# Tuning a minibinder against a Uma2 family endonuclease

Target, a Uma2 family endonuclease from Verrucomicrobiota (possibly one domain of it): MVTETLEKPLSYEEERGKPMPSENHAAIQINLGVEFARHREFRTYSELTLEFEGKTYTPDLSVYPRKALDLRHDQIRRTDPPLLVVEIFSPRQGYQDVMEKVDVYFRNGVKSCWIVSPPIHTITILGADGREEHHHSGVAKDPVTGLTADLEAVFS

Starting binder, 79 residues: QKRRFSLKFQLLIRIDSAYQLAQERGLIDDDDDDLREKVIEILESLSEEEMEEILESNGDDDENVLNLIIEVIEEDDEQ

The two are predicted to dock like this:
């Protein structure tokens, strides 16, 4: 888990396993978060760090069942899996990097992964059971959580 | 073996990278909705065999996907 290292601090990308967000990435992230936030039975986090298999991952968004926050006892990492994660694709991430992250998420208990492809305005919903849905317009609905997002709103 | 993702998903990820490369090279306009829709239509029309050929390139898979985008651009320029 945590190693005893006295070396230099990790860069943003090394700590989170993802590139620095661009302007489009940042805008889409909040737009999608707004779509999810309408579903009050869940809590959507941005940039919450997860720890799986001794490594850290910071999905762009992660979704859990809603529970009251404990503002007196903060956590910087969670080890229990979210129901759903969102990864907004960055061109600096290769196909293998995306597949490796999704595999880690699913084997550690995440139920759904939304992969957002900004240049082509696409949302792919991947399920732990191997299901894939590709959405290029309209409203995408997650089959596990029931969360919805209007693609026009996400990419505007 | 771990999870195997469909050829379409594999191609979509590479299309995202290739589209940005085309923008950086000045080959496409950032707000060209018609071009994006045509690229999606082509992607949805590809057979599994055609997707395999694109993904099995001898070097840079992104270059093969970029060629698809370039073909769409060249087709639009003819009218």
């Amino acid at each position: 888990m945590v190693t005893e290292t006295l070396e230099k601090p990790l860069s943003y990308e090394e700590e989170r396993g993802k590139p620095m967000p661009s302007e489009n990435h940042a805008a889409i992230q909040i737009n999608l978060g707004v779509e999810f936030a309408r579903h009050r039975e869940f809590r959507t986090y941005s940039e919450l760090t997860l720890e799986f298999e001794g490594k850290t991952y910071t999905p762009d968004l992660s979704v859990y069942p809603r529970k009251a926050l404990d503002l007196r006892h903060d956590q910087i990492r969670r080890t229990d899996p979210p129901l759903l994660v969102v990864e907004i694709f960055s061109p600096r991430q290769g196909y293998q990097d995306v597949m490796e992250k999704v595999d880690v998420y699913f084997r550690n208990g995440v139920k759904s992964c939304w992969i957002v492809s900004p240049p082509i305005h696409t949302i792919t919903i991947l399920g732990a059971d191997g299901r894939e849905e590709h959405h290029h317009s309209g409203v995408a609905k997650d089959p596990v959580t029931g969360l919805t997002a209007d693609l026009e709103a996400v990419f505007s | 073996q771990k999870r195997r993702f469909s050829l379409k998903f594999q191609l979509l990820i590479r299309i995202d990278s290739a589209y940005q490369l085309a923008q950086e090279r000045g080959l496409i306009d950032d707000d060209d909705d018609d071009l994006r829709e045509k690229v999606i239509e082509i992607l949805e029309s590809l057979s599994e065999e055609e997707m395999e050929e694109i993904l099995e390139s001898n070097g840079d898979d992104d270059e093969n996907v970029l060629n698809l985008i370039i073909e769409v651009i060249e087709e639009d320029d003819e009218q």

The site spanned a helical stretch of the target, including Tyr95 and Met99, and neighboring strands bearing Thr122, Leu126, Glu132 and His134. The binder laid helix 1 across this surface, with its N-terminal loop at one end and helix 2 near the target's Ile120, His121 and His136.

All structures and binding outcomes here were computed, not measured. Each trial was compared with the baseline, the best design up to that point, and its mutations were dropped unless it became the new baseline.

## Helix 1 and the target's strands

Trial 1 changed Lys8 to Ala, Gln10 to Asn and Leu12 to His, a probable impairment of binding. Lys8 had rested on the target's His134, Gln10 on Tyr95, and Leu12 on Thr122 and His134. The variant could not be placed reliably. Shorter or more polar side chains may have covered this surface poorly, but no single mutation could be blamed.

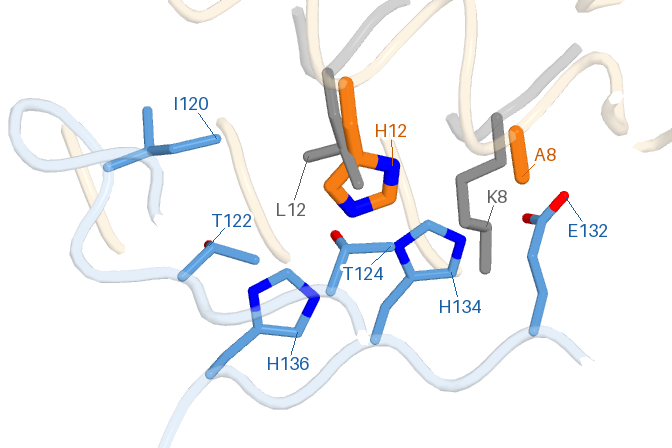
Leu12 to His and Lys8 to Ala near the target's Thr122 and His134, with old side chains in gray, new ones in orange and target residues in blue. Throughout, dashed lines are the polar contacts of just the one model drawn; the discussion ignores those that don't recur across predictions.

Trial 2, Leu12 to Val with Ile40 to Gln, was predicted to be equivalent to the baseline. The shorter Val12 only grazed the target's Thr122 and His134, while Gln40 stayed on His136 and added a hydrogen bond to the backbone of Ile120. Loss and gain may have canceled, and the starting design remained the baseline.

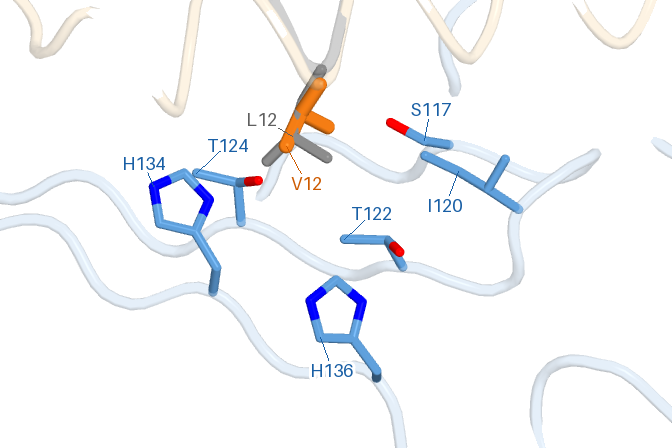
Leu12 to Val, shown with the target's Ile120, Thr122 and His134.

## The N-terminal loop

In trial 3, Arg3 to Lys, Phe5 to His and Arg36 to Glu presumably made the binder far inferior to the baseline. Arg3 had lain against the target's Phe106 and Ala128, Phe5 against Met99, Val102 and Leu126, and Arg36 had hydrogen-bonded to His121. With separate parts of the interface altered at once, no dependable pose emerged and the cause stayed unresolved.

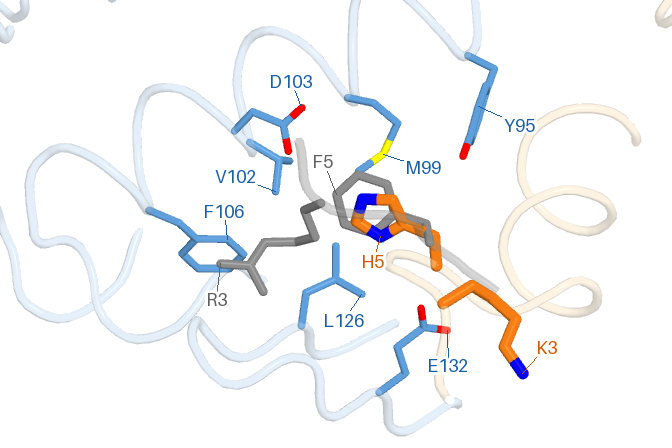
Phe5 to His and Arg3 to Lys beside the target's Met99, Val102, Phe106 and Leu126.

Trial 4 changed Ser6 to Asn, probably a severe impairment. Ser6 had hydrogen-bonded to the target's Glu132 through both backbone and side chain, whereas the variant had no trustworthy pose. Asn is also polar, so the small size and exact reach of the serine hydroxyl may have mattered.

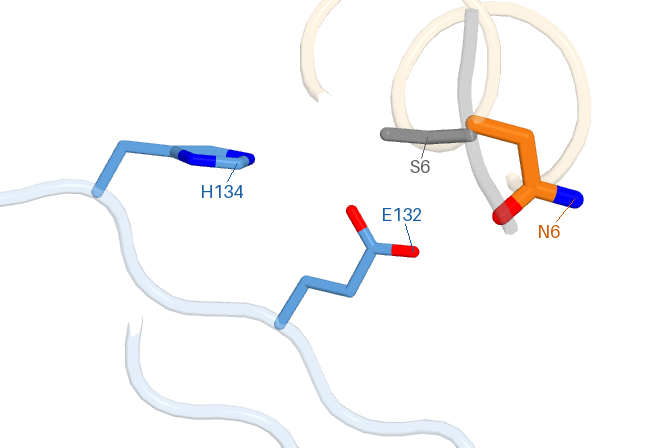
Ser6 to Asn near the target's Glu132 and His134, with the variant laid onto the earlier design's pose.

Trial 5, Phe5 to Gly, gave stronger predicted binding and became the baseline. The ring's packing on the target's Met99, Val102 and Leu126 gave way to a backbone hydrogen bond with Tyr95. The binder's Phe9 also reached Tyr95, and Asp16 engaged Ile120. Glycine permits backbone shapes that other residues resist, which may have let the helix settle better. A well-packed hydrophobic residue is not always worth keeping.

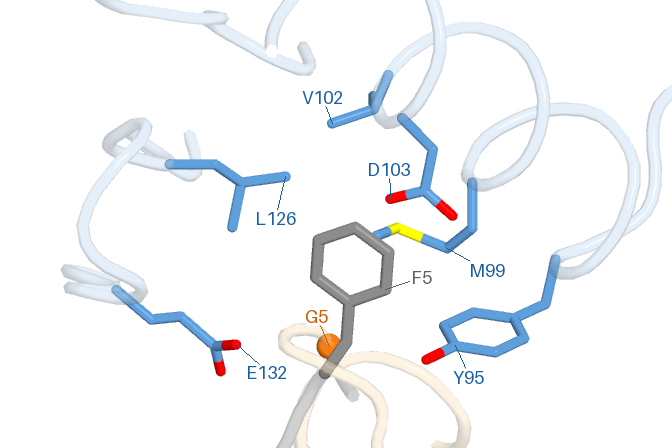
Phe5 to Gly among the target's Tyr95, Met99, Val102 and Leu126.

In trial 6, Arg4 to Tyr, Lys8 to Leu and Glu44 to His presumably left the binder inferior to the baseline. Arg4 had only brushed the target, while Tyr4 spread over Met99, Val102 and Phe106 and hydrogen-bonded to Asp103. Leu8 stayed on His134 and His44 on His136, although the binder's Leu12 lost Ile120. These mostly richer contacts did not explain the decline.

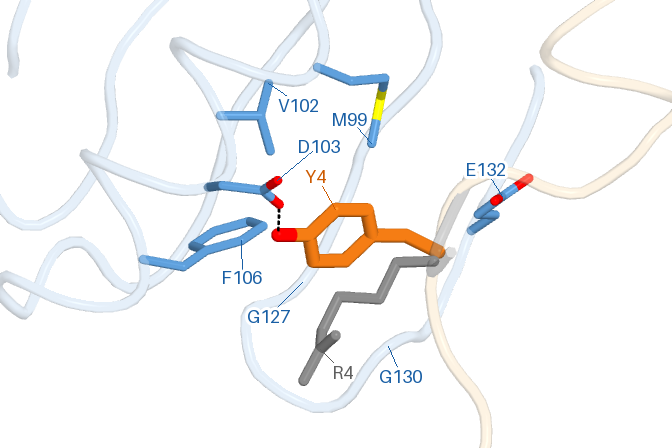
Arg4 to Tyr with the target's Met99, Val102, Asp103 and Phe106.

## The contact face of helix 1

Trial 7 changed Gln10 to Leu, a probable large loss of binding. Gln10 had packed against the target's Tyr95, and the variant yielded no credible pose. Leucine might seem a natural partner for an aromatic ring, but this position may need a longer side chain with a polar tip.

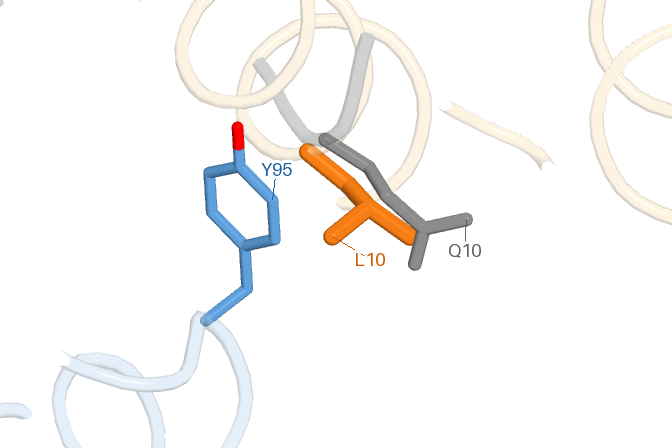
Gln10 to Leu beside the target's Tyr95.

Trial 8, Gln10 to Glu with Ile13 to Leu, was predicted to bind more strongly and became the baseline. Glu10 kept glutamine's length and its place on the target's Tyr95. Leu13 held Phe89 and Tyr95 as isoleucine had, and also reached Val98. Leucine branches farther from the backbone and suits helices well, which may have helped, though the two mutations were not tested apart.

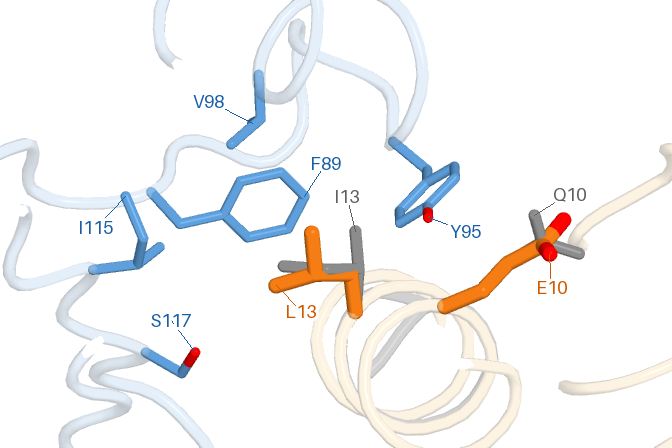
Ile13 to Leu and Gln10 to Glu against the target's Phe89, Tyr95 and Val98.

In trial 9, Leu12 to Tyr presumably made the binder inferior to the baseline. The ring kept the target's Ile120 and His134 but left Thr122, reaching instead to His136 and hydrogen-bonding there. That bond apparently did not repay the altered packing.

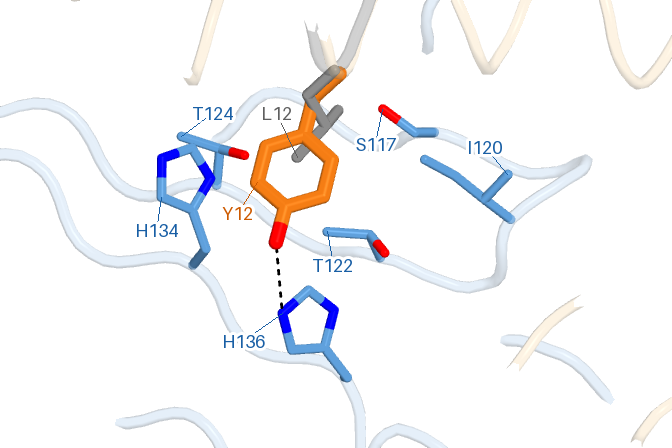
Leu12 to Tyr near the target's Ile120, Thr122, His134 and His136.

Trial 10 combined Arg4 to Tyr, Asp16 to Ser and Ile40 to Val, a probable improvement that became the baseline. Position 4 traded a salt bridge with the target's Asp103, present in the outgoing baseline, for packing on Phe106, Ala128 and Gly130 and a hydrogen bond to the Ala128 backbone. Ser16 hydrogen-bonded to Ser117 and removed a charge from beside the nonpolar Phe89 and Ile120. Val40 added Ile120 and Thr122 to its contact with His136, while Leu12 lost Thr122. Any of the three could have contributed, and Tyr4 had fared differently with its partners in trial 6.

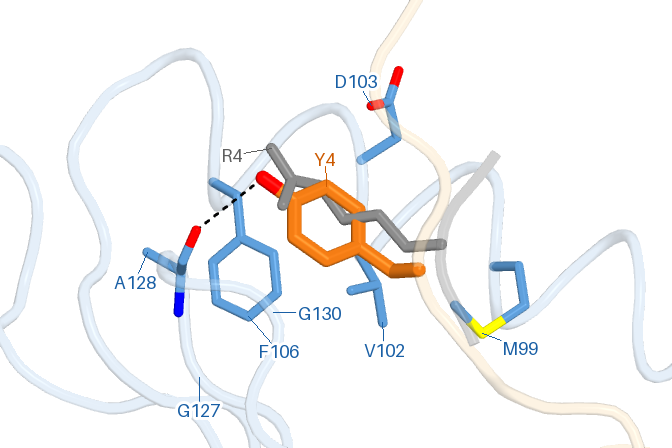
Arg4 to Tyr with the target's Asp103, Phe106, Ala128 and Gly130.

Trial 11 tried Leu12 to Tyr again; predicted binding was stronger, and the variant became the baseline. Leu12 had touched the target's Ile120 and His134, whereas Tyr12 lay on Thr122 and His134. In the binder's loop, Gln1 gained a hydrogen bond to Arg107 and Arg3 packed on Asp103, although Tyr4 lost its bond to Ala128. Unlike in trial 9, the ring covered Thr122, perhaps because the smaller Ser16 and Val40 left it room. A rejected mutation can deserve a second test once its surroundings change.

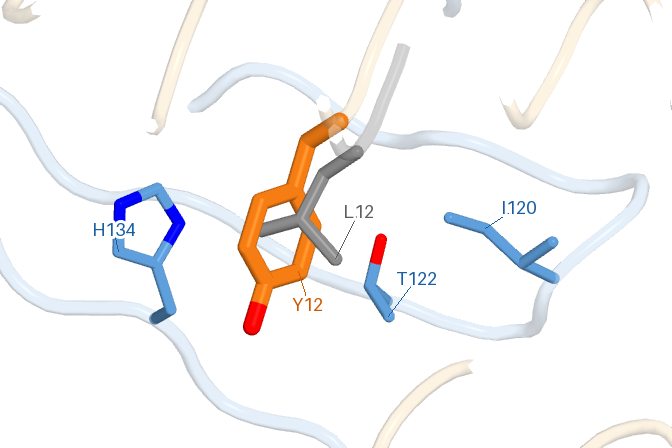
Leu12 to Tyr against the target's Ile120, Thr122 and His134.

## The loop beside the target's Asp103

In trial 12, Tyr4 to Gln, Lys8 to Gln and Glu10 to Asp presumably made the binder far inferior to the baseline. Tyr4 had engaged the target's Asp103, Phe106 and Ala128, but Gln4 found no lasting partner, and Gln1 lost Arg107. Gln8 kept His134, while the shorter Asp10 kept Tyr95 but no longer reached Met99. The loop's loosened hold was a plausible cause, though not an isolated one.

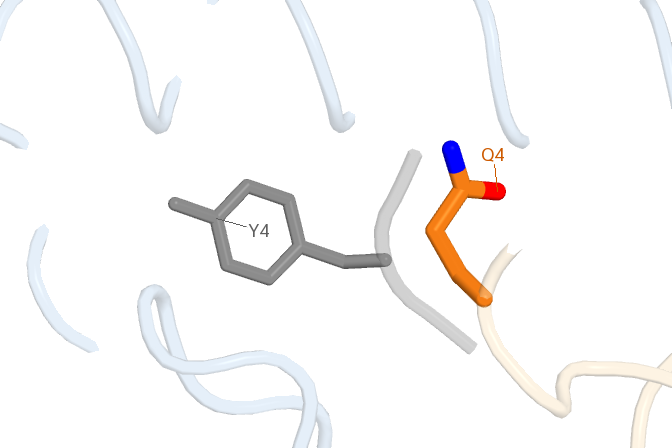
Tyr4 to Gln, with the old binder laid onto the new pose and no target residue close enough to draw.

Trial 13 changed Arg3 to Lys, a probable impairment. Arg3 had formed a salt bridge with the target's Asp103, and Lys3 made no stable contact despite carrying the same charge. Gln1 lost Arg107, and Tyr4 exchanged its backbone bond with Asp103 for a bond to Ala128. Arginine's flat guanidinium group can grip a carboxylate with paired hydrogen bonds, which may have steadied the whole loop.

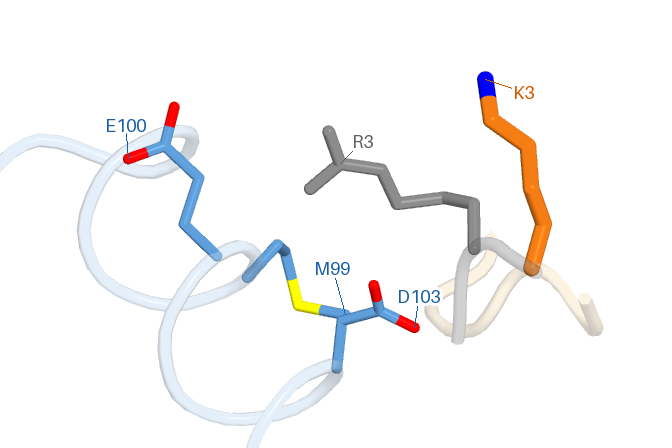
Arg3 to Lys near the target's Met99, Glu100 and Asp103.

Trial 14, Arg3 to Leu, was predicted to be weaker than the baseline. Unable to form the salt bridge, Leu3 merely skimmed the target's Ala128 and Gly130. The bonds from Gln1 to Arg107 and from Tyr4 to Asp103 disappeared again, supporting the idea that Arg3 organized its neighbors.

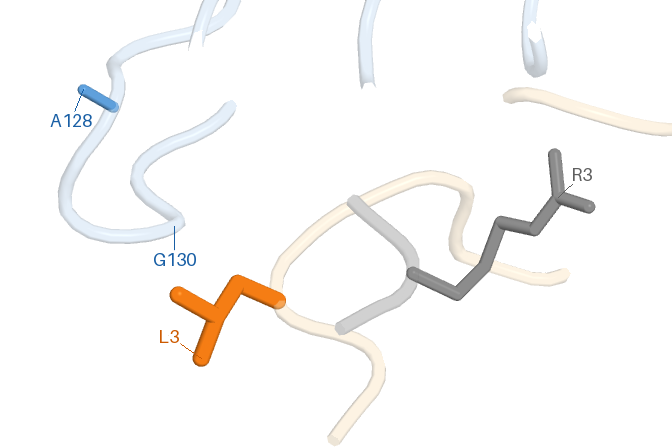
Arg3 to Leu near the target's Ala128 and Gly130, with the old binder laid onto the new pose.

## Along helix 1 and its flanking loops

In trial 15, Ser17 to Ala presumably made the binder inferior to the baseline. Ala17 kept serine's contact with the target's Pro91 and added Phe89, so the local contacts did not account for the result. Farther away, the binder's Arg36 lost its hydrogen bond to His121 and Val40 lost Ile120, suggesting a small shift in the pose.

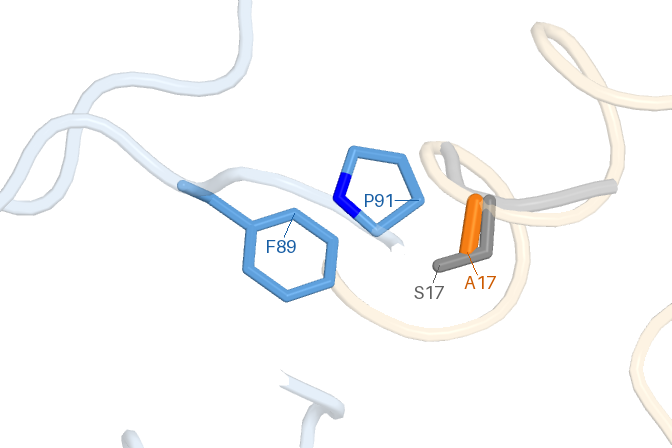
Ser17 to Ala beside the target's Phe89 and Pro91.

Trial 16 changed Asp29 to Ala, probably a wash. Neither residue at this loop position touched the target consistently, which fit the outcome, and the baseline kept Asp29.

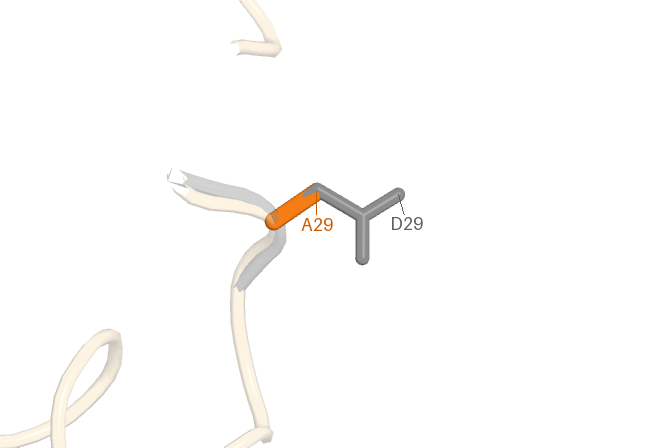
Asp29 to Ala, with no target residue close enough to draw.

Trial 17, Phe9 to Asn, Ser16 to Thr and Gln20 to Trp, gave far weaker predicted binding. Phe9 had packed among the target's Met99, Ile115, Thr124, Leu126 and His134; of these, Asn9 retained only Leu126. Thr16 hydrogen-bonded to Ser117 and Trp20 broadened the contact around Pro91, but Arg3 lost its salt bridge. Replacing a large ring with a small amide in a mostly nonpolar patch was the likeliest cause, though it was not tested alone.

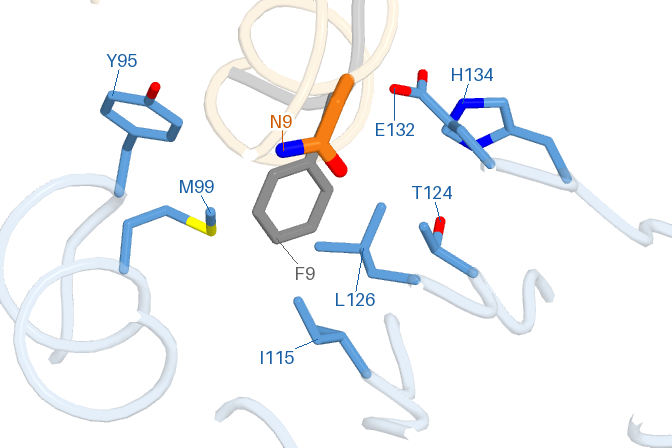
Phe9 to Asn among the target's Met99, Ile115, Thr124, Leu126 and His134.

In trial 18, Gln1 to Asp, Tyr4 to Phe and Tyr19 to Val presumably left the binder far inferior to the baseline. Asp1 lost the target's Arg107 despite its complementary charge. Phe4, lacking the hydroxyl, moved from Asp103, Phe106 and Ala128 to Met99 and Val102, and the Arg3 salt bridge vanished. Val19 kept Ile120 and added Pro119. The losses clustered in the loop but could not be assigned to one mutation.

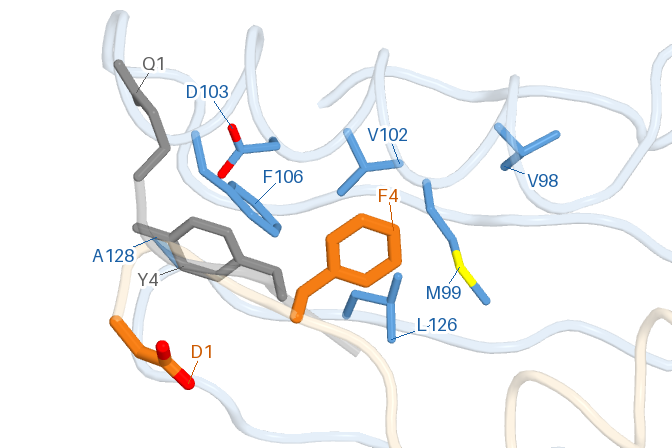
Tyr4 to Phe and Gln1 to Asp, shown with the target's Met99, Val102, Asp103 and Phe106.

Trial 19 changed Ser6 to Tyr, a probable impairment. The ring packed on the target's Met99, but serine's hydrogen bonds to Glu132 were gone, as were those from Gln1 to Arg107 and from Tyr4 to Asp103. As with Asn in trial 4, a larger side chain seemed unable to do serine's job.

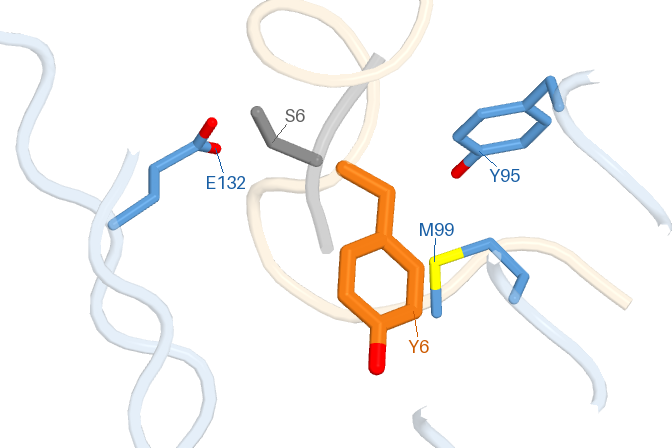
Ser6 to Tyr with the target's Tyr95, Met99 and Glu132.

## What this target wants from a binder

The best design came from trial 11. It carried Arg4 to Tyr, Phe5 to Gly, Gln10 to Glu, Leu12 to Tyr, Ile13 to Leu, Asp16 to Ser and Ile40 to Val. Its interface was modeled with confidence, and it was predicted to bind far better than the starting design.

Final binder: QKRYGSLKFELYLRISSAYQLAQERGLIDDDDDDLREKVVEILESLSEEEMEEILESNGDDDENVLNLIIEVIEEDDEQ

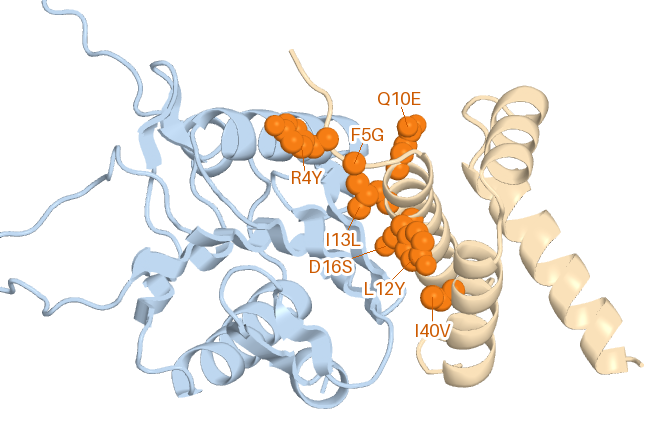
The whole final complex, with the target in pale blue, the binder in pale orange and side chains that differ from the start as orange spheres.

The predictions favored a nonpolar core on helix 1, with Phe9 against the target's Met99, Ile115 and Leu126, and Leu13 against Phe89, Tyr95 and Val98. Position 10 appeared to want a long, polar-tipped side chain across Tyr95. Tyr12 over Thr122 and His134 was favored only in the design that already had Tyr4 and the smaller Ser16 and Val40. Ser17 was preferred to alanine beside Pro91, and Arg36 held the target's His121 at the edge of the site.

In the N-terminal loop, the predictions favored Arg3 for the target's Asp103, a flexible Gly5, and a small Ser6 for Glu132, each supported by single mutations. Tyr4 on Phe106 and Gln1 on Arg107 completed this network, on less direct evidence.

The predictions argued against lysine or leucine at position 3, larger residues at 6 and leucine at 10, and less directly against a small polar residue at 9. Extra contacts at a mutated position often came with losses elsewhere, so the designs to favor were those that kept both the helix core and the loop's polar bonds in place.